# A minibinder against cytochrome P460

The target is cytochrome P460 from Pseudomonadota.

Target sequence: MNRWIQTIPLIWALSWVSVAAADNHKDWRKDGTLEEKVAHIIQTLPSTANIMIEIGKRYQDLYWAAKLGKWEFAQYQVEEIEGLLEVLQITRPGRAASTQVFLDKGLTGFEAAFKSKDWNTFSRAFQNMHAQCMSCHIVNDHAFIVLPVAPAASSSLILNLPQK

Starting binder: VSRAERLREKQMEVLRERVAAAKSPEELERIFDANLAAFEAAMERRRELRERAGDDDGVDDARRALREYRREVAELRREARREWRR

The predicted pose of the binder on its target:
């Protein structure tokens, strides 16, 4: 009679039960208290880095929209960048004052560029925006995050569609 | 070593790496223009925040760092232009 063989299967069975019990996690979105729901929602607010990923794409699309004469789309990108930074001021209050410096200075000249539809006016506004983006990266010890002055085109959009 | 001086040193390091990787004289000039404008904006941002905080030494440090950066950039720019003419 081999008692060691009979005990091995029971050990494995207990291991499977422990794994199954660990998978029986409650969904805080349904069963959480108000405090738990709010706490988890706060923890899931976008970080500065997450917002900067989207701004980075919009920075590329802004440049190429203007370069290809898609001025309505270029204006849309500036508006979306502004809105994302306003969200950042709400979600990251400690960054609000620094973000306001960019909102006050970093988007100057774009309104005139979109009204005139002039590349040279746009290019000066874009260069100012680049400098203001980089100023924050520099002062926050992120000088290694270098934005291109002439960014590559985004591959996710078709900007060369024929216009009527 | 002040914070403004550390920021200056780090930005000079970034600039030298960008200059060494430049593929054309036109790209070289864009790198210098953009890098200088970025550091000017950074020191102006820092100066404004230090002034609001009542930190007169911080204001002076930002101004000095910018003056020294302009001098260092001008020297590197002349050297880089000479190498491209070779």
């Amino acid at each position: 009679m081999n008692r060691w063989i009979q005990t091995i299967p029971l050990i494995w069975a207990l291991s499977w039960v422990s794994v199954a019990a660990a998978d029986n996690h409650k969904d805080w979105r349904k069963d959480g208290t108000l405090e738990e729901k709010v706490a988890h929602i706060i923890q899931t607010l976008p970080s500065t880095a997450n917002i900067m990923i989207e701004i980075g794409k919009r920075y590329q699309d802004l440049y190429w929209a203007a370069k290809l004469g898609k001025w309505e789309f270029a204006q849309y990108q500036v508006e979306e960048i502004e809105g994302l930074l306003e969200v950042l001021q709400i979600t990251r209050p400690g960054r609000a004052a620094s973000t306001q410096v960019f909102l006050d200075k970093g988007l100057t000249g774009f309104e005139a560029a979109f009204k005139s539809k002039d590349w040279n006016t746009f290019s000066r506004a874009f260069q100012n925006m680049h400098a203001q983006c980089m100023s924050c990266h520099i002062v926050n010890d992120h000088a290694f995050i270098v934005l291109p002055v002439a960014p590559a085109a985004s591959s996710s959009l078709i900007l060369n569609l024929p216009q009527k | 070593v002040s914070r403004a001086e550390r920021l200056r040193e780090k930005q000079m390091e970034v600039l030298r790496e960008r200059v060494a990787a430049a593929k054309s004289p036109e790209e070289l000039e864009r790198i210098f223009d953009a890098n200088l404008a970025a550091f000017e904006a950074a020191m102006e941002r820092r100066r404004e925040l230090r002034e609001r905080a009542g930190d007169d030494d911080g204001v002076d440090d930002a101004r000095r760092a910018l003056r020294e950066y302009r001098r260092e950039v001008a020297e590197l720019r002349r050297e880089a232009r000479r190498e491209w003419r070779r």

Every structure and binding outcome here comes from computation rather than experiment.

## Where the binder's first two helices meet the target

The first mutant combines Leu7Phe, Ala38Val and Arg45Met in the starting design, its parent. Binder Leu7 rests on target Ile138, and Ala38 on target Met134. Arg45 hydrogen-bonds to target Ser98 and Ser135 and lies against Val101, Cys136 and Val139. The combination likely leaves complex formation about unchanged, so the parent stays. Phe7 keeps Ile138, Val38 adds target Ala131, and Met45 covers the arginine's site without hydrogen bonds. Opposing effects could be cancelling.

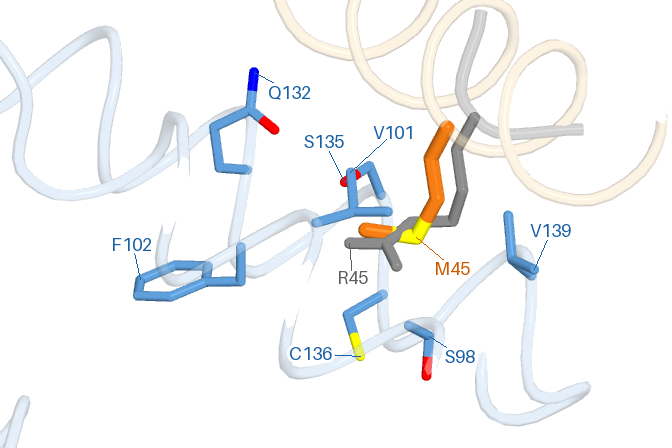
Arg45Met near target Ser98, Val101, Ser135 and Val139, with the old side chain gray, the new one orange and target residues blue. Throughout, dashed lines are the polar contacts of just the one model drawn; some don't hold up in repeat predictions, and the text doesn't count them.

Leu7Phe is next made alone, replacing the leucine on target Ile138. Incorporating it is predicted to reduce affinity. The ring also reaches target Val139, but binder Arg3 loses its hydrogen bond to that residue's backbone, a loss the added nonpolar contact may not repay.

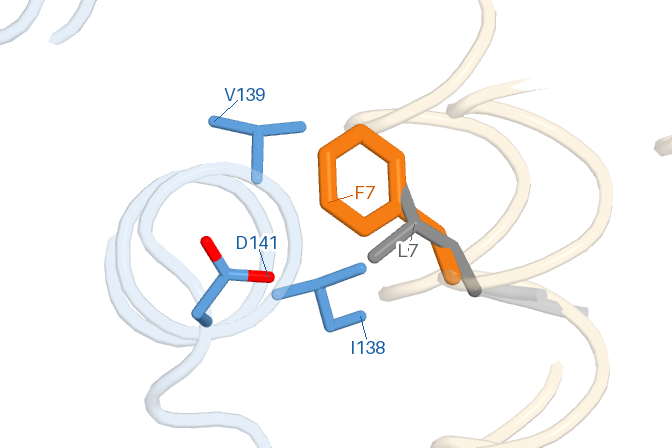
Leu7Phe beside target Ile138, Val139 and Asp141.

Ala38Val alone enlarges the side chain facing target Met134. With this mutation, the binder ends up binding worse in the model. Valine adds target Ala131, but binder Val14, Arg18 and Arg30 lose the target loop at Ala143, Val146 and Val149. The extra bulk may lever the binder away.

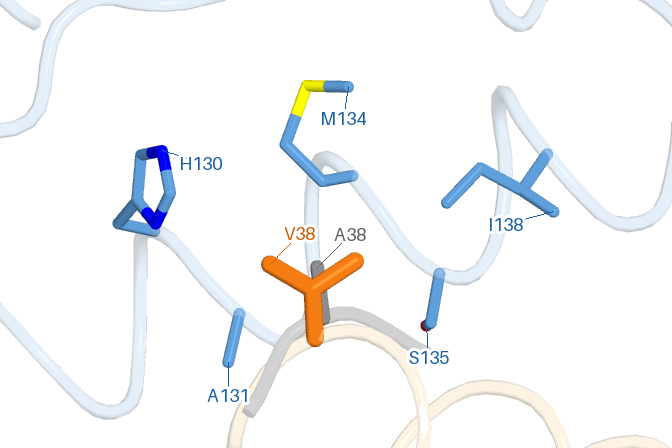
Ala38Val beside target Ala131 and Met134.

Glu44Asp shortens a binder side chain that only grazes target Lys105. Modeling suggests that the binder retains its affinity, and the parent stays. Aspartate finds no lasting partner, but there was probably little to lose.

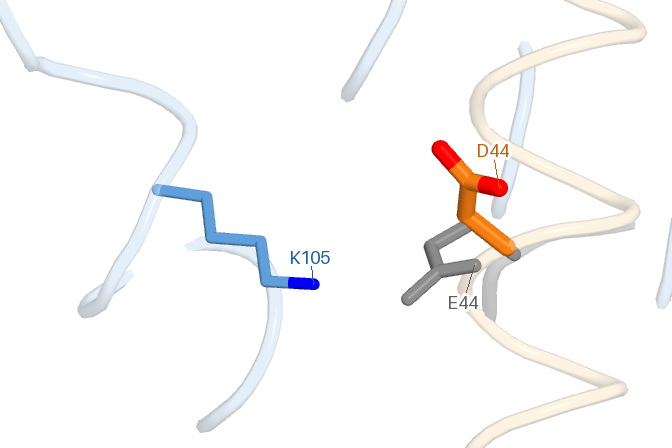
Glu44Asp near target Lys105.

The next mutant carries Ala4Pro, Arg45Met and Arg52Gln. Of the original residues, only Arg45 steadily engages the target, between its Ser98 and Ser135. The set likely favors complex formation by a large margin, and it becomes the parent. Pro4 and Gln52 make no lasting contact, while Met45 lies against target Ser98, Val101, Ser135, Cys136 and Val139. A flexible, uncharged chain may suit this partly nonpolar site by avoiding the cost of burying a charge. That would also explain the first mutant's neutrality, though Arg45Met is never tested alone.

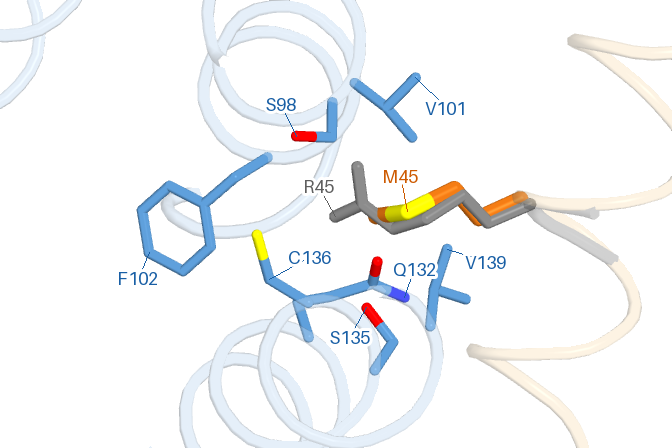
Arg45Met among target Ser98, Val101, Ser135, Cys136 and Val139.

## The target helix around Met134 and Ile138

Ala38Gly removes the binder methyl group that meets target Met134. Incorporating it is not expected to alter affinity much, and the parent is kept. Glycine only skims target Ala131, Met134, Ser135 and Ile138, suggesting that the methyl contributes little.

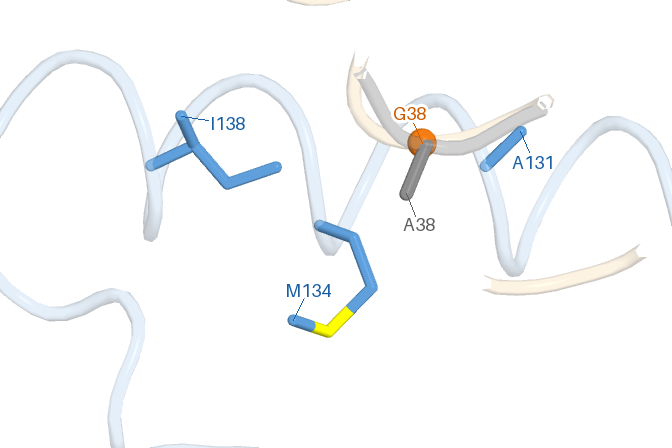
Ala38Gly facing target Ala131, Met134 and Ile138.

Leu7Arg, Phe39Tyr and Glu48Asn come together. Binder Leu7 and Phe39 both touch target Ile138, and Glu48 forms a salt bridge with target Lys105. This mutant ends up binding far worse in the prediction. Arg7 pairs with target Asp141 but leaves Ile138, while Tyr39 and Asn48 scarcely reach the old partners. Uncovering the hydrophobic Ile138 is a plausible cost, though no mutation is isolated.

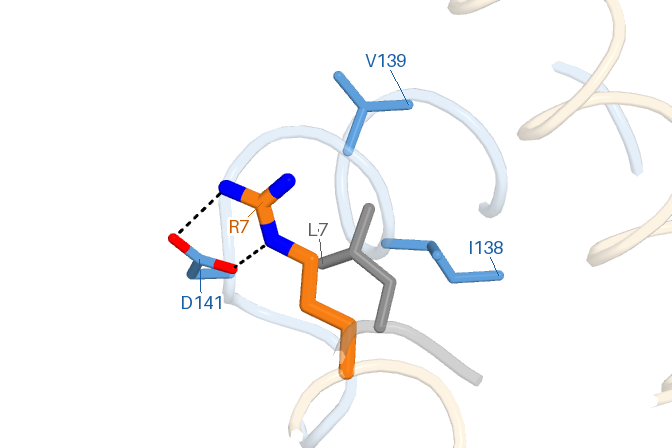
Leu7Arg near target Ile138 and Asp141.

Gln11Tyr, Ala38Ile and Met45Leu alter residues that touch target Ile138, Met134 and the Val101 site, respectively. Modeling suggests that the binder loses much of its affinity. Tyr11 and Leu45 keep their partners and Ile38 adds target His130 and Ala131, but binder Phe39 comes off Ile138. Crowding at position 38 would fit the valine result, although the other mutations may contribute.

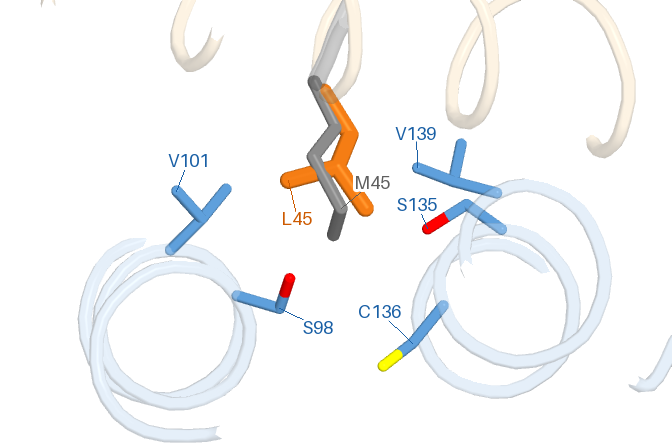
Met45Leu among target Ser98, Val101, Ser135 and Val139.

Another mutant combines Ala41Gly, Ala42Leu and Glu48Ser. Binder Ala41 touches target Ala131, Ala42 sits against target Ser135 and Ile138, and Glu48 pairs with target Lys105. These mutations likely disfavor complex formation strongly. The binder cannot be placed reliably, so its new contacts are unknown. Leucine may overfill the alanine's space, and glycine may loosen the helix.

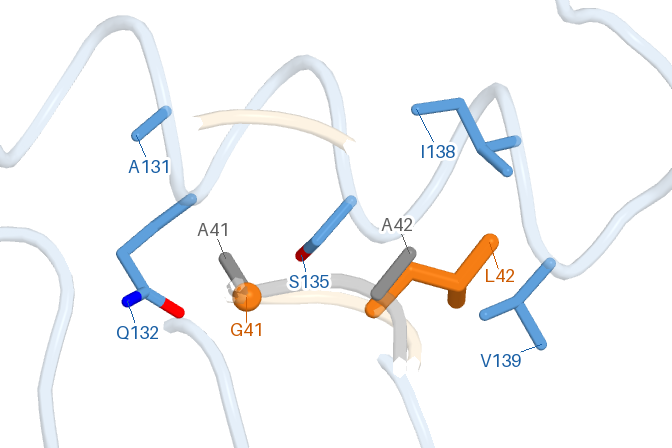
Ala42Leu and Ala41Gly near target Ala131, Ser135 and Ile138, with the mutant laid onto the parent's pose.

Ala38Leu alone replaces the alanine against target Met134. Incorporating it is predicted to reduce affinity sharply. Again no dependable arrangement of the complex emerges. Given the glycine and valine results, the helices probably approach too closely here to admit a large side chain.

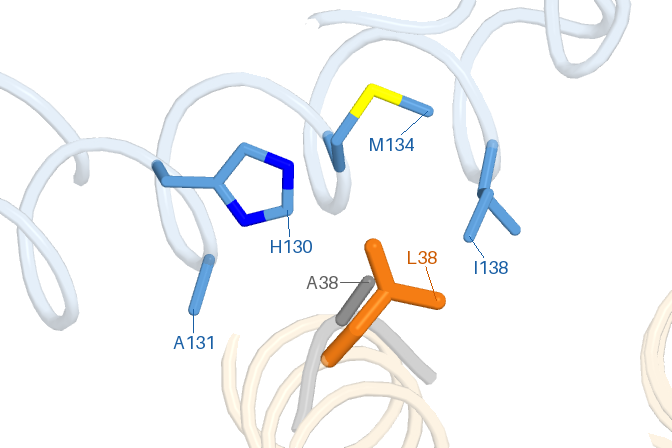
Ala38Leu beside target His130, Ala131, Met134 and Ile138.

## The interface near target Asp141 and Lys105

Arg3Ile, Glu44Val and Met45Ile are made together. Binder Arg3 bonds to the backbone of target Val139 and pairs with Asp141. Glu44 brushes target Lys105, and Met45 lies between the target's Ser98 and Ser135. Here the binder ends up with weaker predicted binding. Ile3 has no steady partner, Val44 remains marginal, and Ile45 loses target Ser98 and Cys136. Either the missing polar bonds or the shorter reach of isoleucine could be responsible.

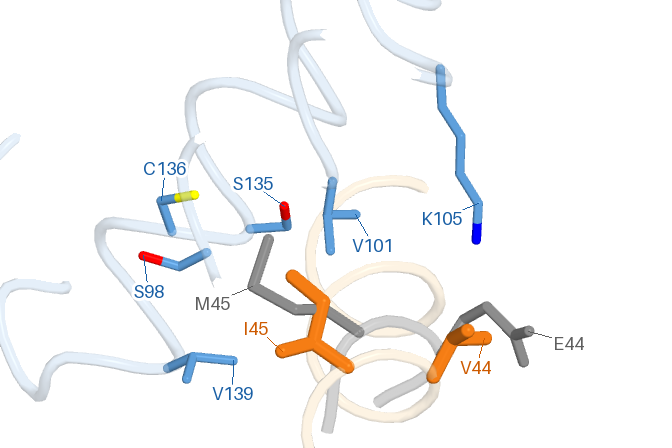
Met45Ile and Glu44Val near target Ser98, Val101, Lys105 and Cys136.

Arg3Asn, Ala38Leu and Glu44Asp change the binder's links to target Val139 and Asp141, to Met134 and, faintly, to Lys105. Modeling suggests that the binder suffers a large loss of affinity. Its placement is too uncertain to assign contacts. Ala38Leu does this alone, so it is probably sufficient explanation.

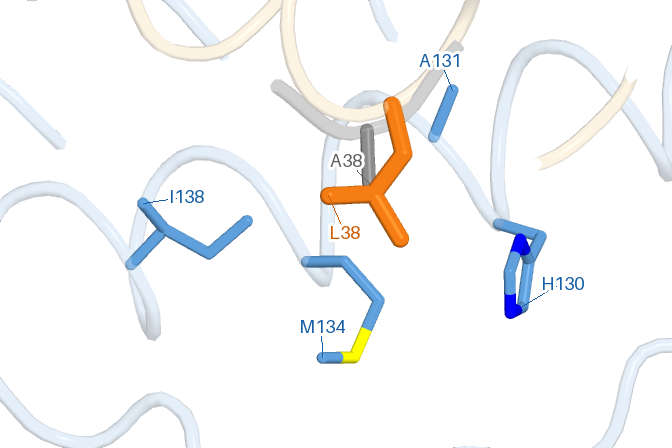
Ala38Leu near target Ala131, Met134 and Ile138.

Leu7Trp replaces the binder leucine resting on target Ile138. It likely favors complex formation, and this mutant becomes the parent. Tryptophan covers target Ile138 and Val139 and hydrogen-bonds to Asp141 and the Ile138 backbone. Binder Arg3 loses its bonds, and Arg6 takes over the salt bridge to Asp141. Phenylalanine reaches the same nonpolar pair without benefit, so the advantage may lie in the indole's ability to donate a hydrogen bond.

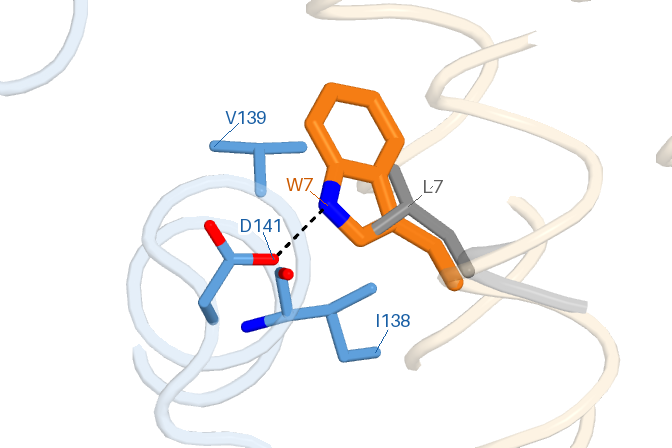
Leu7Trp beside target Ile138, Val139 and Asp141.

## The target's face from Gln127 to Lys105

Ala37Gln lengthens a binder residue that just reaches target Ala131. Incorporating it should not appreciably alter computed affinity, and the parent stays. Glutamine touches and hydrogen-bonds to target Gln127, but such a peripheral bond may merely replace bonds to water.

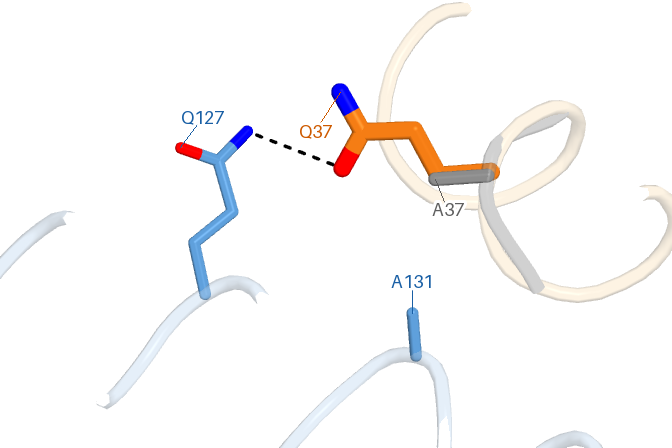
Ala37Gln near target Gln127 and Ala131.

Trp7Tyr, Ala38Thr and Met45Gln follow as a set. Binder Trp7 engages target Ile138, Val139 and Asp141, Ala38 meets target Met134, and Met45 spans the site from target Ser98 to Val139. The binder ends up binding far worse in the model. Tyr7 trades the tryptophan's hydrogen bonds for bonding to the Val139 backbone. Thr38 reaches Ile138, which binder Phe39 loses. Gln45 bonds to target Ser98 and Ser135 but gives up Cys136 and Val139. Both crowding and lost nonpolar contact are plausible causes.

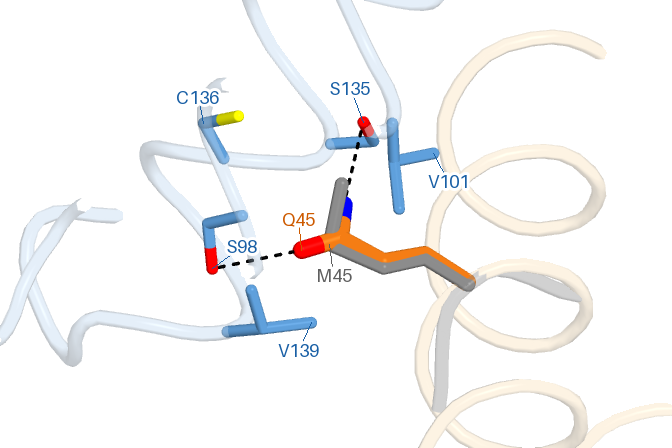
Met45Gln among target Ser98, Val101, Ser135, Cys136 and Val139.

Ala42Leu, now alone, enlarges the residue against target Ser135 and Ile138. Modeling suggests that the binder loses a great deal of affinity. Leucine keeps both partners and its backbone bonds to Ser135, but the binder shifts, and despite new contacts elsewhere, Trp7 loses its hydrogen bonds. The larger side chain apparently fits only by displacing the binder.

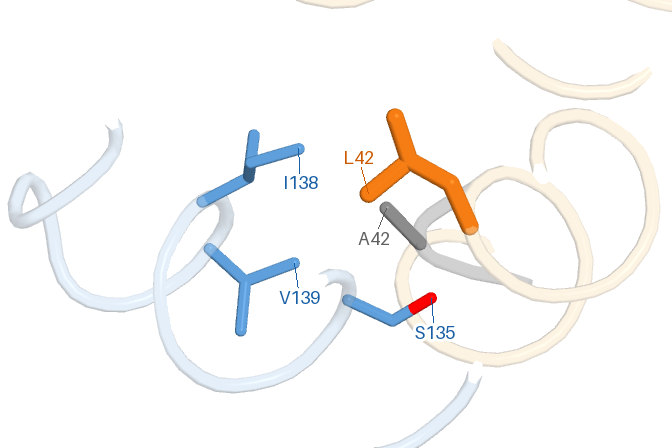
Ala42Leu against target Ser135, Ile138 and Val139.

Glu48Ile replaces the binder glutamate paired with target Lys105. It likely leaves complex formation largely unaffected, and it is not carried forward. Ile48 rests on target Val101, and binder Leu49 gains target Ala97 and Ser98. These contacts may offset the lost salt bridges at Glu48 and Arg6.

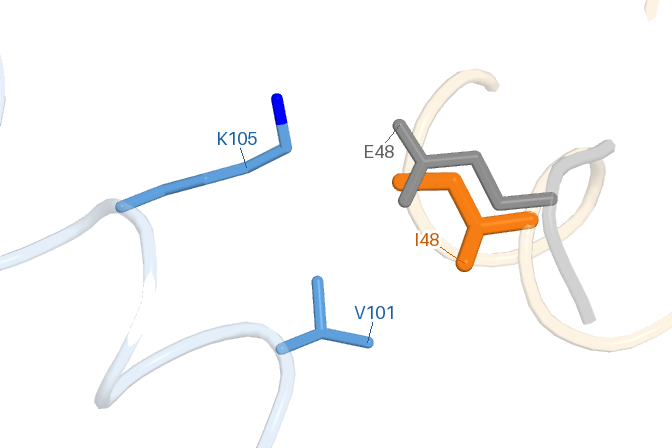
Glu48Ile near target Val101 and Lys105.

## The whole interface

The best design carries Ala4Pro, Leu7Trp, Arg45Met and Arg52Gln. It is predicted to bind far better than the starting design, with a confidently modeled interface.

Final binder: VSRPERWREKQMEVLRERVAAAKSPEELERIFDANLAAFEAAMEMRRELREQAGDDDGVDDARRALREYRREVAELRREARREWRR

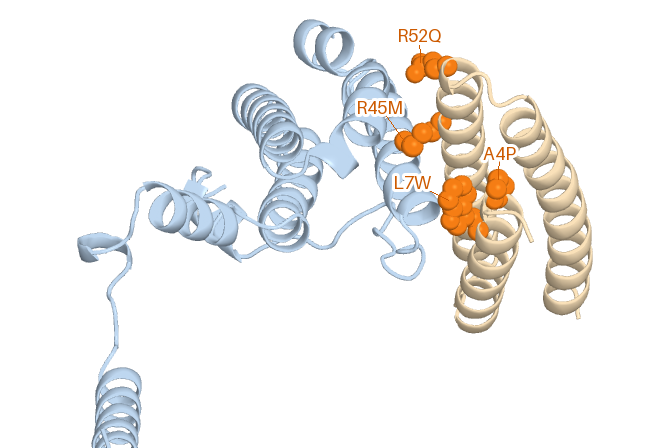
The final complex, with the target pale blue, the binder pale orange and side chains that differ from the start as orange spheres.

The predictions favor tryptophan at binder position 7, combining nonpolar contact and hydrogen bonding at target Ile138, Val139 and Asp141, with Gln11 and Phe39 also covering Ile138. At position 45 they favor methionine, reaching target Val101, Cys136 and Val139, although the evidence comes only from combined mutations.

They also favor small residues against the target helix bearing Met134 and Ser135: alanine or glycine at binder position 38, and alanine at 42. Bulk at these positions is the clearest thing to avoid, even when it adds contacts. Binder positions 37, 44 and 48 appear more tolerant, and the salt bridge to target Lys105 seems replaceable by nonpolar contact.